Designing a minibinder against Pseudomonas ribosomal protein L9

The starting design is a 94-residue helical minibinder that rests its second and third helices, and the loop between them, against 50S ribosomal protein L9 from Pseudomonas.

Starting design: SAEEIERVVREYEPELRRLAARVDGETTANVDHLMGNGLDPDYTAGELIQDALDVAELFRLLAGKRSGEAARTLRELARLLERLAEEIRRIAAQ

Target, possibly a single domain of L9: DSRAAQLAELEVTITATAGDEGKLFGSIGTHDIADALTASGVEVQKSEVRLPNGTIRNVGEFDVAVHLHAEVEATVRVVVVAA

Computed backbone of the complex, before any changes:
């Protein structure tokens, strides 16, 4: 519950190796996002992170759903940038 | 199955890490991240195949910017990753 409020206000940045036009080499998955959120101060398990379209393969801004429990879902902004 | 894919990833990991260490820290970091993805049960075979091929492409691009042993090692890394992708594809087709 308190995690939901924290996540709604949070933006995390993940740095990744990217090539021409922003394509990632080595996609960003749920474990990467959970680790970034946990490092930012909100403990999140990878099993709580939802990527319905698969792993992230480009730089950009992504709204990622986090299912904290049956009635609680938060959306966090994940920004993926080139190293 | 996911267990078979994990086994193949673990078979390739030591040589990939050994070769990457001979190149530089960036190469090591890319291999390290790929291995973490490959051992994550949430990744599909298709996602892993694409990740391996993408990193192989990166290493071939980097090899073109290098010379000597570094270039040769990067090309060998790319070749191993292409073989890993083929192995994963074979397992997924069963």
């Amino acid at each position: 519950d308190s995690r939901a409020a924290q996540l709604a206000e949070l933006e995390v940045t993940i740095t990744a190796t990217a090539g021409d036009e922003g394509k990632l080499f080595g996609s960003i998955g749920t474990h990467d996002i959970a680790d970034a959120l946990t490092a930012s101060g909100v403990e999140v398990q990878k099993s709580e992170v939802r990527l319905p379209n698969g792993t992230i393969r480009n730089v950009g801004e992504f709204d990622v759903a986090v299912h904290l429990h049956a009635e609680v879902e938060a959306t966090v902004r994940v920004v993926v940038v080139a190293a | 199955s996911a267990e078979e894919i994990e086994r193949v990833v673990r078979e390739y990991e030591p040589e990939l890490r050994r070769l990457a260490a001979r190149v530089d820290g960036e190469t090591t970091a890319n291999v390290d991240h790929l291995m973490g993805n490959g051992l994550d049960p949430d990744y599909t075979a298709g996602e892993l195949i694409q990740d391996a091929l993408d990193v192989a492409e990166l290493f071939r691009l980097l090899a073109g910017k290098r010379s000597g042993e570094a270039a040769r090692t990067l090309r060998e890394l790319a070749r191993l990753l292409e073989r890993l992708a083929e192995e994963i594809r074979r397992i997924a087709a069963q």

Helix 2 reaches target Thr17, Ser27, His31 and Asp32, while the loop sets Asp40 and Asp42 beside target Lys46. Helix 3 lies along target Phe25, Gly26 and Ser27, pairing its acidic side chains with target Lys23 and Arg57.

All structures and binding changes here come from computation, with nothing measured experimentally. Each design modifies the incumbent, the best design so far. Residues belong to the binder unless identified as the target's.

1. What do N37R, D54A and L61M do together? Asn37 hydrogen-bonds to target Ser27 and His31. Asp54 pairs with target Lys23 and Arg57 and rests against target Phe25, which Leu61 grazes. Result: Predicted affinity falls sharply, and the starting design stays. No reliable binding arrangement emerges. Lost charge pairing and a bulky arginine are both plausible causes.

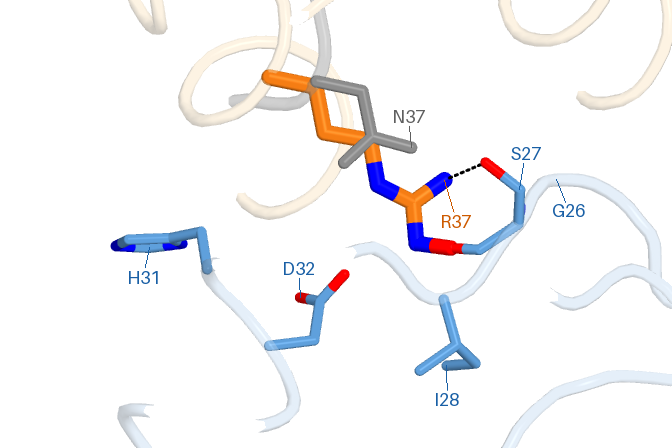
N37R near target Ser27, His31 and Asp32, with the old side chain gray, the new one orange and target residues blue. Throughout, dashed lines are the polar contacts of just the one model drawn; some don't hold up in repeat predictions, and the text doesn't count them.

2. How does a design with N30Q and G36Q fare? In helix 2, Asn30 hydrogen-bonds to target Thr17, and Gly36 just reaches target His31. Result: The modelled interface improves, making this the incumbent. Gln30 keeps its bond, while Gln36 lies against target His31 and hydrogen-bonds to it. That contact may help, though neither substitution is tested alone.

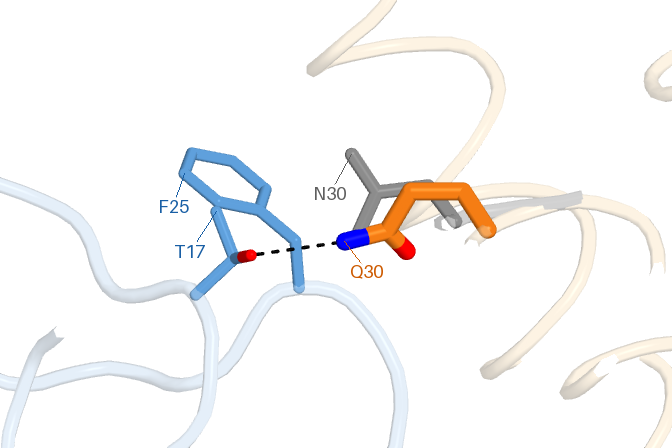
N30Q beside target Thr17 and Phe25.

3. What follows from Q50R and D51E in helix 3? Gln50 leans on target Arg57. Asp51 forms a salt bridge with that arginine, touches target Gly26 and hydrogen-bonds to target Ser27. Result: Predicted affinity is much lower, so the pair is dropped. Glu51 keeps the other contacts but lacks the salt bridge, and Arg50 puts positive charge beside target Arg57. Repulsion probably replaces attraction.

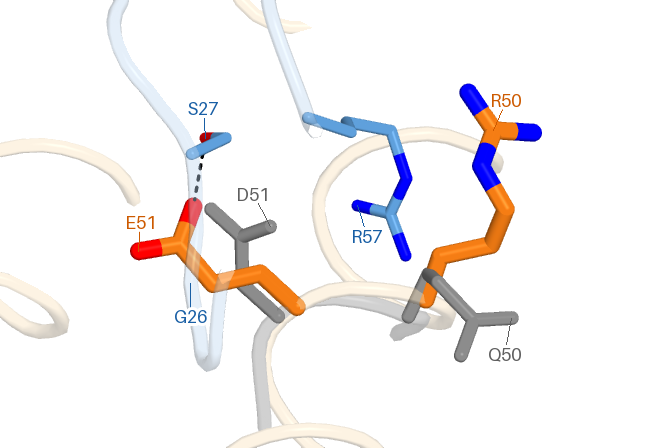
D51E and Q50R with target Gly26, Ser27 and Arg57.

4. Do V55I and E57K help or hurt? In helix 3, Val55 brushes target Phe25 and Gly26, while Glu57 contacts target Phe25 and pairs with target Lys23. Result: The predicted effect is negative, and the incumbent stands. Ile55 settles against target Phe25, but Lys57 makes no lasting contact. Losing the salt bridge may outweigh the added packing.

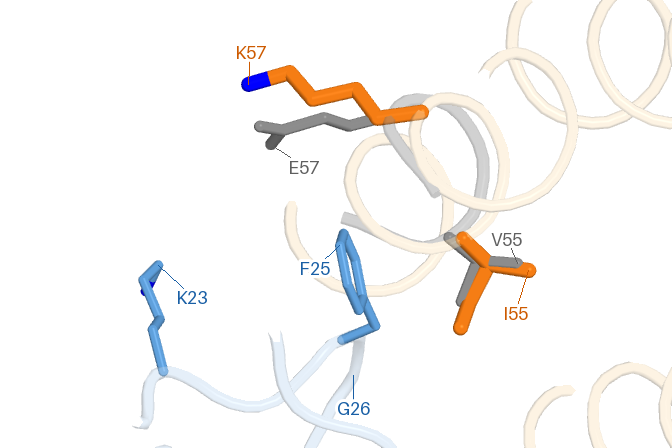
E57K and V55I near target Lys23, Phe25 and Gly26.

5. What does A71R do? Ala71, in helix 4, has no persistent contact with the target. Result: Predicted affinity is about the same, and the substitution is not kept. Arg71 also finds no target partner, probably because it lies too far away.

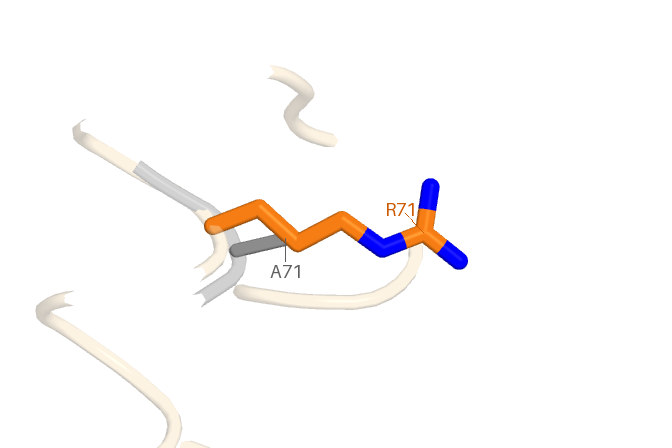
A71R, with no target residue close enough to show.

6. How does H33N affect the interface? His33, in helix 2, lies against target Asp32 and hydrogen-bonds to it. Result: The modelled interface deteriorates greatly, so His33 stays. Asn33 retains a hydrogen bond but loses the packing, suggesting that the histidine ring supplies a fit that a small amide cannot.

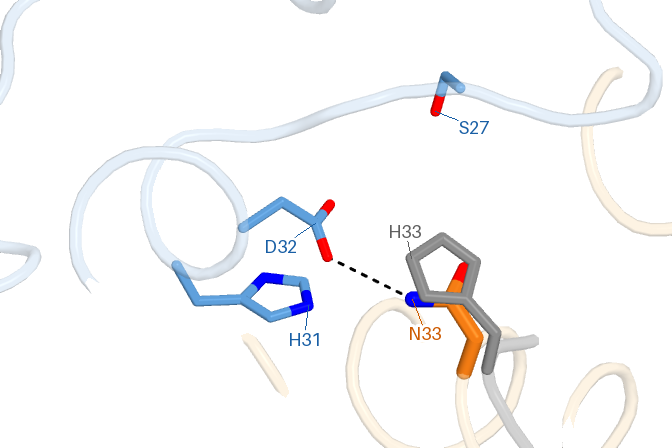
H33N beside target Ser27, His31 and Asp32.

7. What happens with E3R, L48R and G64A? Glu3 is in helix 1, Leu48 and Gly64 are in helix 3, and none consistently touches the target. Result: Predicted affinity rises, and all three carry forward. The new residues make no lasting target contact either, so contacts do not explain the gain.

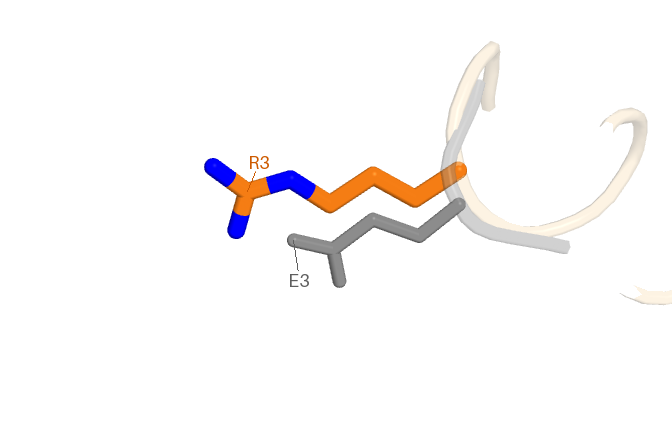
E3R, with no target residue within drawing range.

8. What is the effect of E47Y with E57I in helix 3? Glu47 hydrogen-bonds to the backbone of target Thr55 and, through its own backbone, to target Arg57. Glu57 rests on target Phe25. Result: The pair is predicted to weaken binding greatly and is discarded. Tyr47 keeps its backbone bond but trades target Thr55 for packing against target Gly54, and Ile57 only grazes target Phe25. Asn37 loses its bond to target Ser27, and Tyr43 leaves target Gly29, suggesting a wider shift in fit.

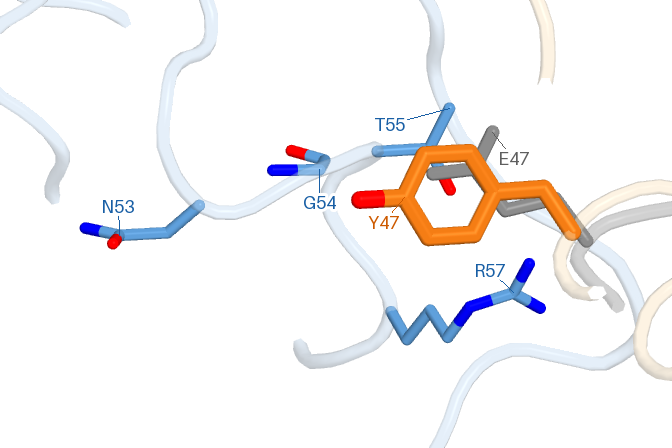
E47Y near target Gly54, Thr55 and Arg57.

9. How does A71R fare in the present incumbent? Ala71 still sits in helix 4 without a target partner. Result: The modelled interface is essentially unchanged, and alanine remains. Arg71 again appears too distant to contribute.

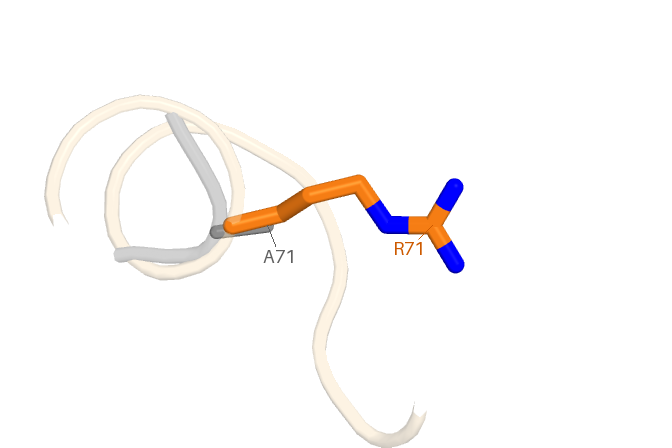
A71R, with no target residue near enough to draw.

10. What do D54L and L61V bring to helix 3? Asp54 forms salt bridges with target Lys23 and Arg57, and both original residues lie against target Phe25. Result: Predicted affinity falls steeply, and neither is kept. Leu54 only skims the target, and Val61 loses contact. Gln50 gains a hydrogen bond to target Arg57, but Asn37, Glu47 and Asp51 each lose contacts. As in design 1, removing an acid between positive charges is a likely contributor.

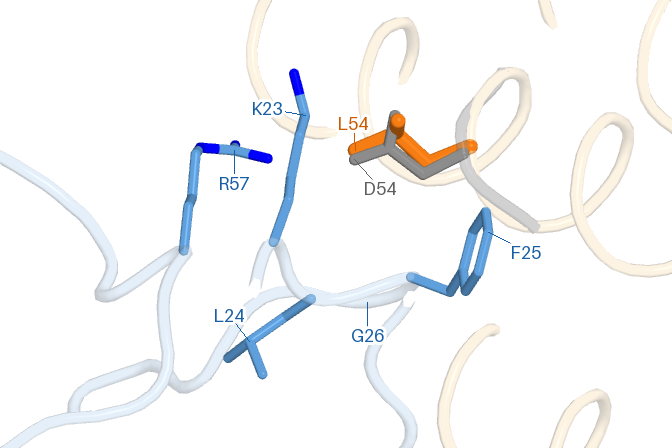
D54L among target Lys23, Leu24, Phe25 and Arg57.

11. What does G38L change? Gly38, in helix 2, makes no regular contact with the target. Result: Predicted affinity is much higher, and this becomes the incumbent. Leu38 has no target partner either, but Tyr43 gains a hydrogen bond to target Ser27. Replacing flexible glycine may steady the helix end and help position the adjoining loop.

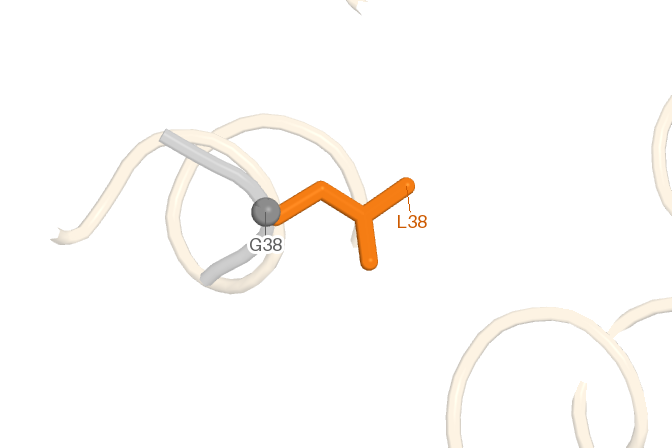
G38L, with no target residue close enough to appear.

12. How do Q30S, N37D and D51I fare together? Gln30 hydrogen-bonds to target Thr17, and Asn37 to target Ser27 and His31. Asp51 engages target Gly26, Ser27 and Arg57. Result: The predicted effect is strongly negative, leaving the incumbent in place. The binder cannot be placed with confidence. Losing the hydrogen-bond donor at 37 or the charge at 51 could be responsible.

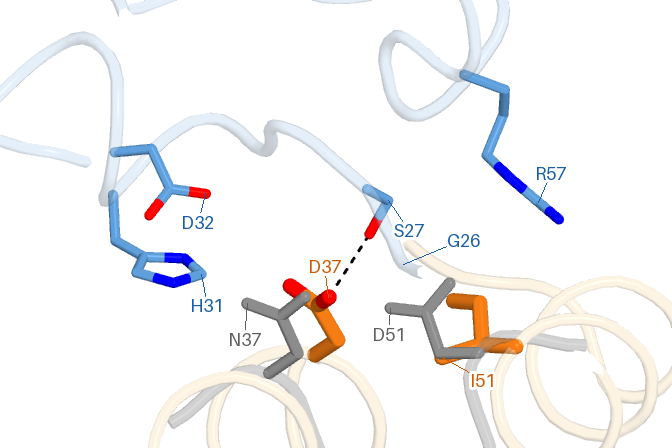
N37D and D51I near target Ser27, His31, Asp32 and Arg57.

13. What comes of Q30H and Q36S in helix 2? Gln30 bonds to target Thr17, while Gln36 only brushes target His31 in this incumbent. Result: Predicted affinity holds roughly level, and the glutamines stay. His30 rests against target Thr17 without the hydrogen bond, while Ser36 gains one to target His31. The changes may offset each other, or both positions may be tolerant.

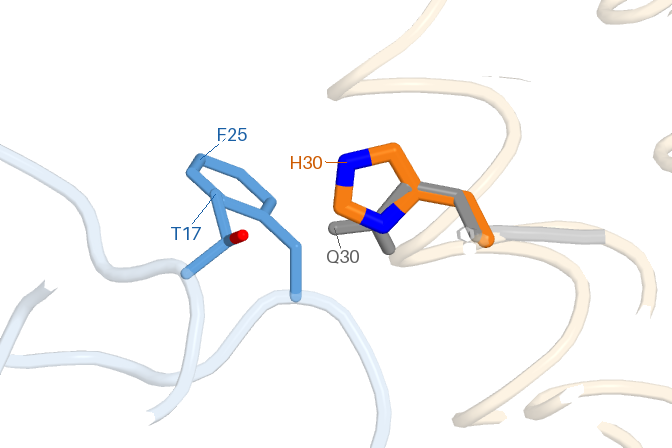
Q30H beside target Thr17 and Phe25.

14. What does D51E do alone? Asp51 fits against target Gly26 and Ser27, hydrogen-bonds to that serine and pairs with target Arg57. Result: Predicted affinity is lower, so Asp51 remains. Glu51 keeps these contacts and adds a bond to the serine's backbone, and Gln36 settles against target His31. However, Tyr43 loses target Gly29, and Glu47 loses target Thr55. The longer side chain probably nudges its neighbours out of position.

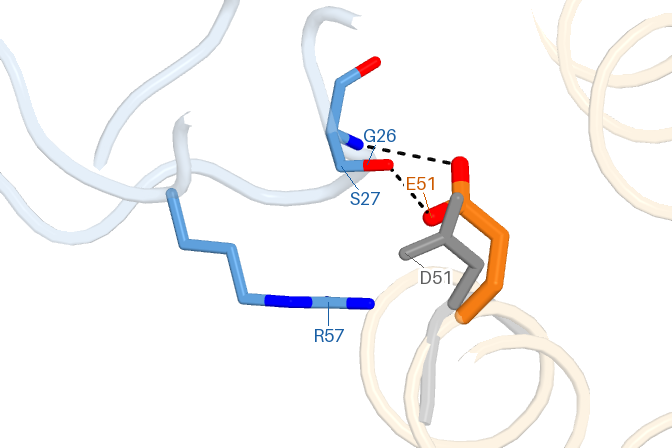
D51E with target Gly26, Ser27 and Arg57.

15. How does the interface respond to D40T? Asp40, in the loop, hydrogen-bonds to target His31 and forms a salt bridge with target Lys46. Result: The modelled interface deteriorates, and the substitution is dropped. Thr40 scarcely reaches either partner, and Tyr43 loses its bond to target Gly29. Neutral threonine apparently cannot replace the carboxylate.

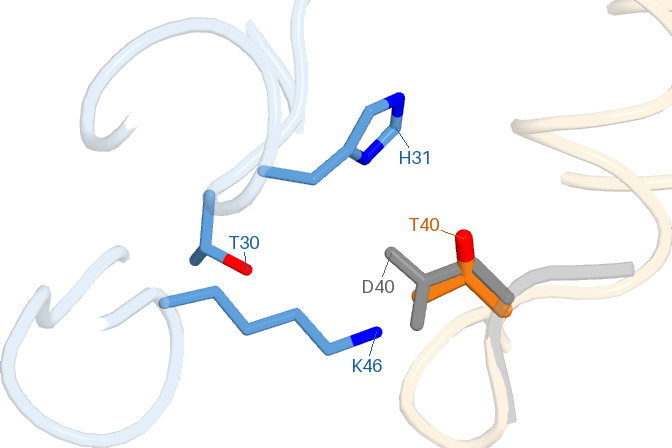
D40T near target Thr30, His31 and Lys46.

16. What is the effect of E47H? Early in helix 3, Glu47 bonds to the backbone of target Thr55 and uses its own backbone to bond to target Arg57. Result: Histidine is predicted to weaken binding and is not adopted. His47 keeps only the bond to target Arg57. Asp54 gains a bond to target Gly26, but Tyr43 loses its bond to target Gly29. Glutamate's hold on the target backbone may help seat this region.

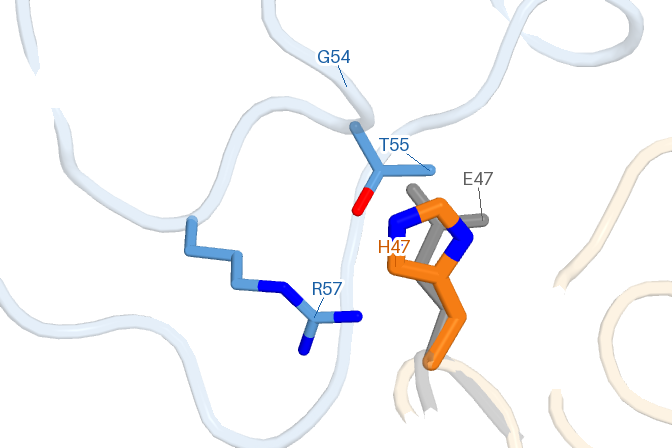
E47H beside target Gly54, Thr55 and Arg57.

17. What happens when Y43L accompanies E47R? The loop's Tyr43 hydrogen-bonds to target Ser27 and Gly29 and nestles among target Gly29, His31 and Thr55. Glu47 bonds to target Thr55 and Arg57. Result: Predicted affinity falls far below the incumbent's, and both are rejected. Leu43 merely grazes target Thr55, and Arg47 bonds to that threonine but not to its backbone. Gln36 engages target His31, while Asp51 loses its salt bridge. Removing the ring and reversing the charge may both contribute.

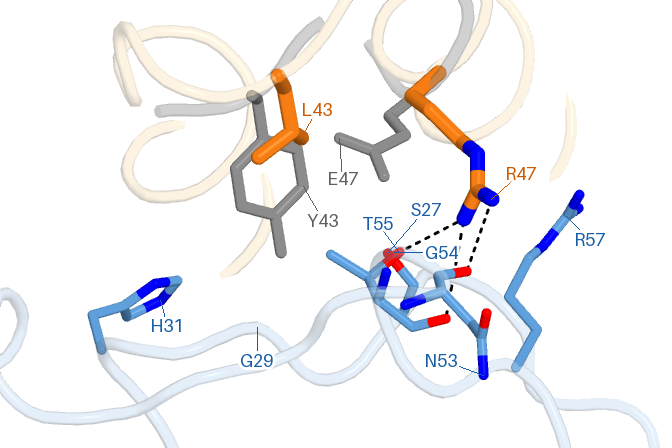
Y43L and E47R among target Ser27, Gly29, His31, Thr55 and Arg57.

18. How do Q50L and D51F fare in helix 3? Gln50 lies against target Arg57, while Asp51 pairs with that arginine and contacts target Gly26 and Ser27. Result: The modelled interface deteriorates severely, and the incumbent stays. No dependable placement is found. Hydrophobic side chains probably leave this polar patch without bonding partners.

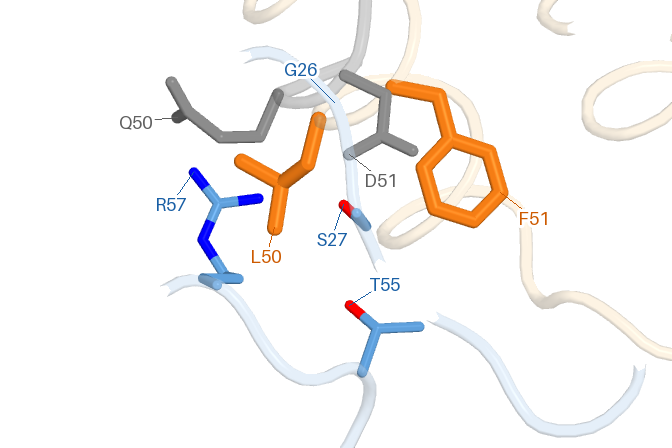
D51F and Q50L near target Gly26, Ser27, Thr55 and Arg57.

19. What does E47S do? Glu47 reaches the backbone of target Thr55, while its own backbone bonds to target Arg57. Result: The predicted effect is negative, so Glu47 is retained. Ser47 keeps only the bond to target Arg57, and Tyr43 loses its bond to target Gly29. Every replacement tried at 47 gives up the backbone of target Thr55, suggesting that this bond matters.

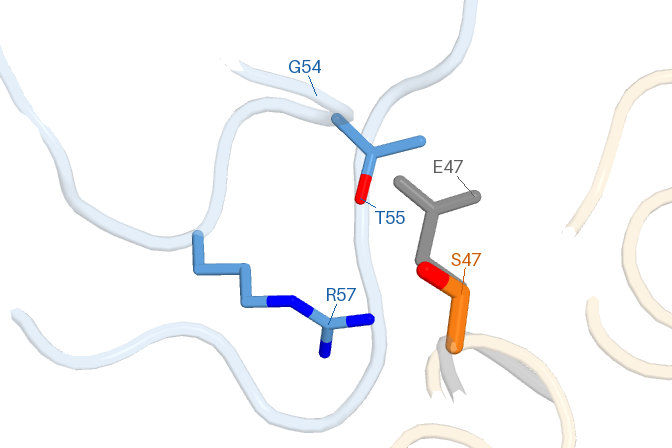
E47S beside target Gly54, Thr55 and Arg57.

The best overall is design 11, carrying E3R, N30Q, G36Q, G38L, L48R and G64A. Its interface is modelled with confidence, and its predicted affinity is much higher than the starting design's.

Final design: SAREIERVVREYEPELRRLAARVDGETTAQVDHLMQNLLDPDYTAGERIQDALDVAELFRLLAAKRSGEAARTLRELARLLERLAEEIRRIAAQ

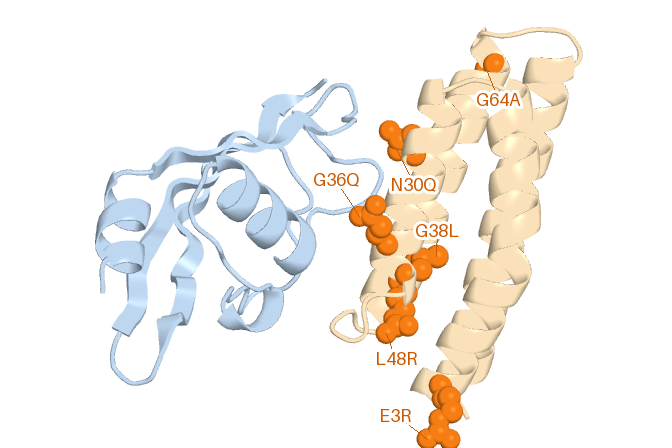
The final complex, with the target pale blue, the binder pale orange and side chains that differ from the start as orange spheres.

Against this target, the predictions favor an acidic binding face: Asp40 and Asp42 for target Lys46, and Asp51, Asp54 and Glu57 for the patch formed by target Arg57 and Lys23. Shape counts alongside charge, with aspartate preferred to glutamate at 51, and glutamate at 47 reaching the target backbone. They also favor rings that both pack and hydrogen-bond at His33 and Tyr43, an amide at 37, and leucines at 58 and 61 against target Phe25, although of these only His33 is tested alone.

Positions 30 and 36 accept more than one polar side chain, and leucine at 38 is favored over glycine despite making no direct contact. The predictions argue against positive or hydrophobic replacements for the interface acids, positive charge beside target Arg57, and smaller side chains that give up ring packing.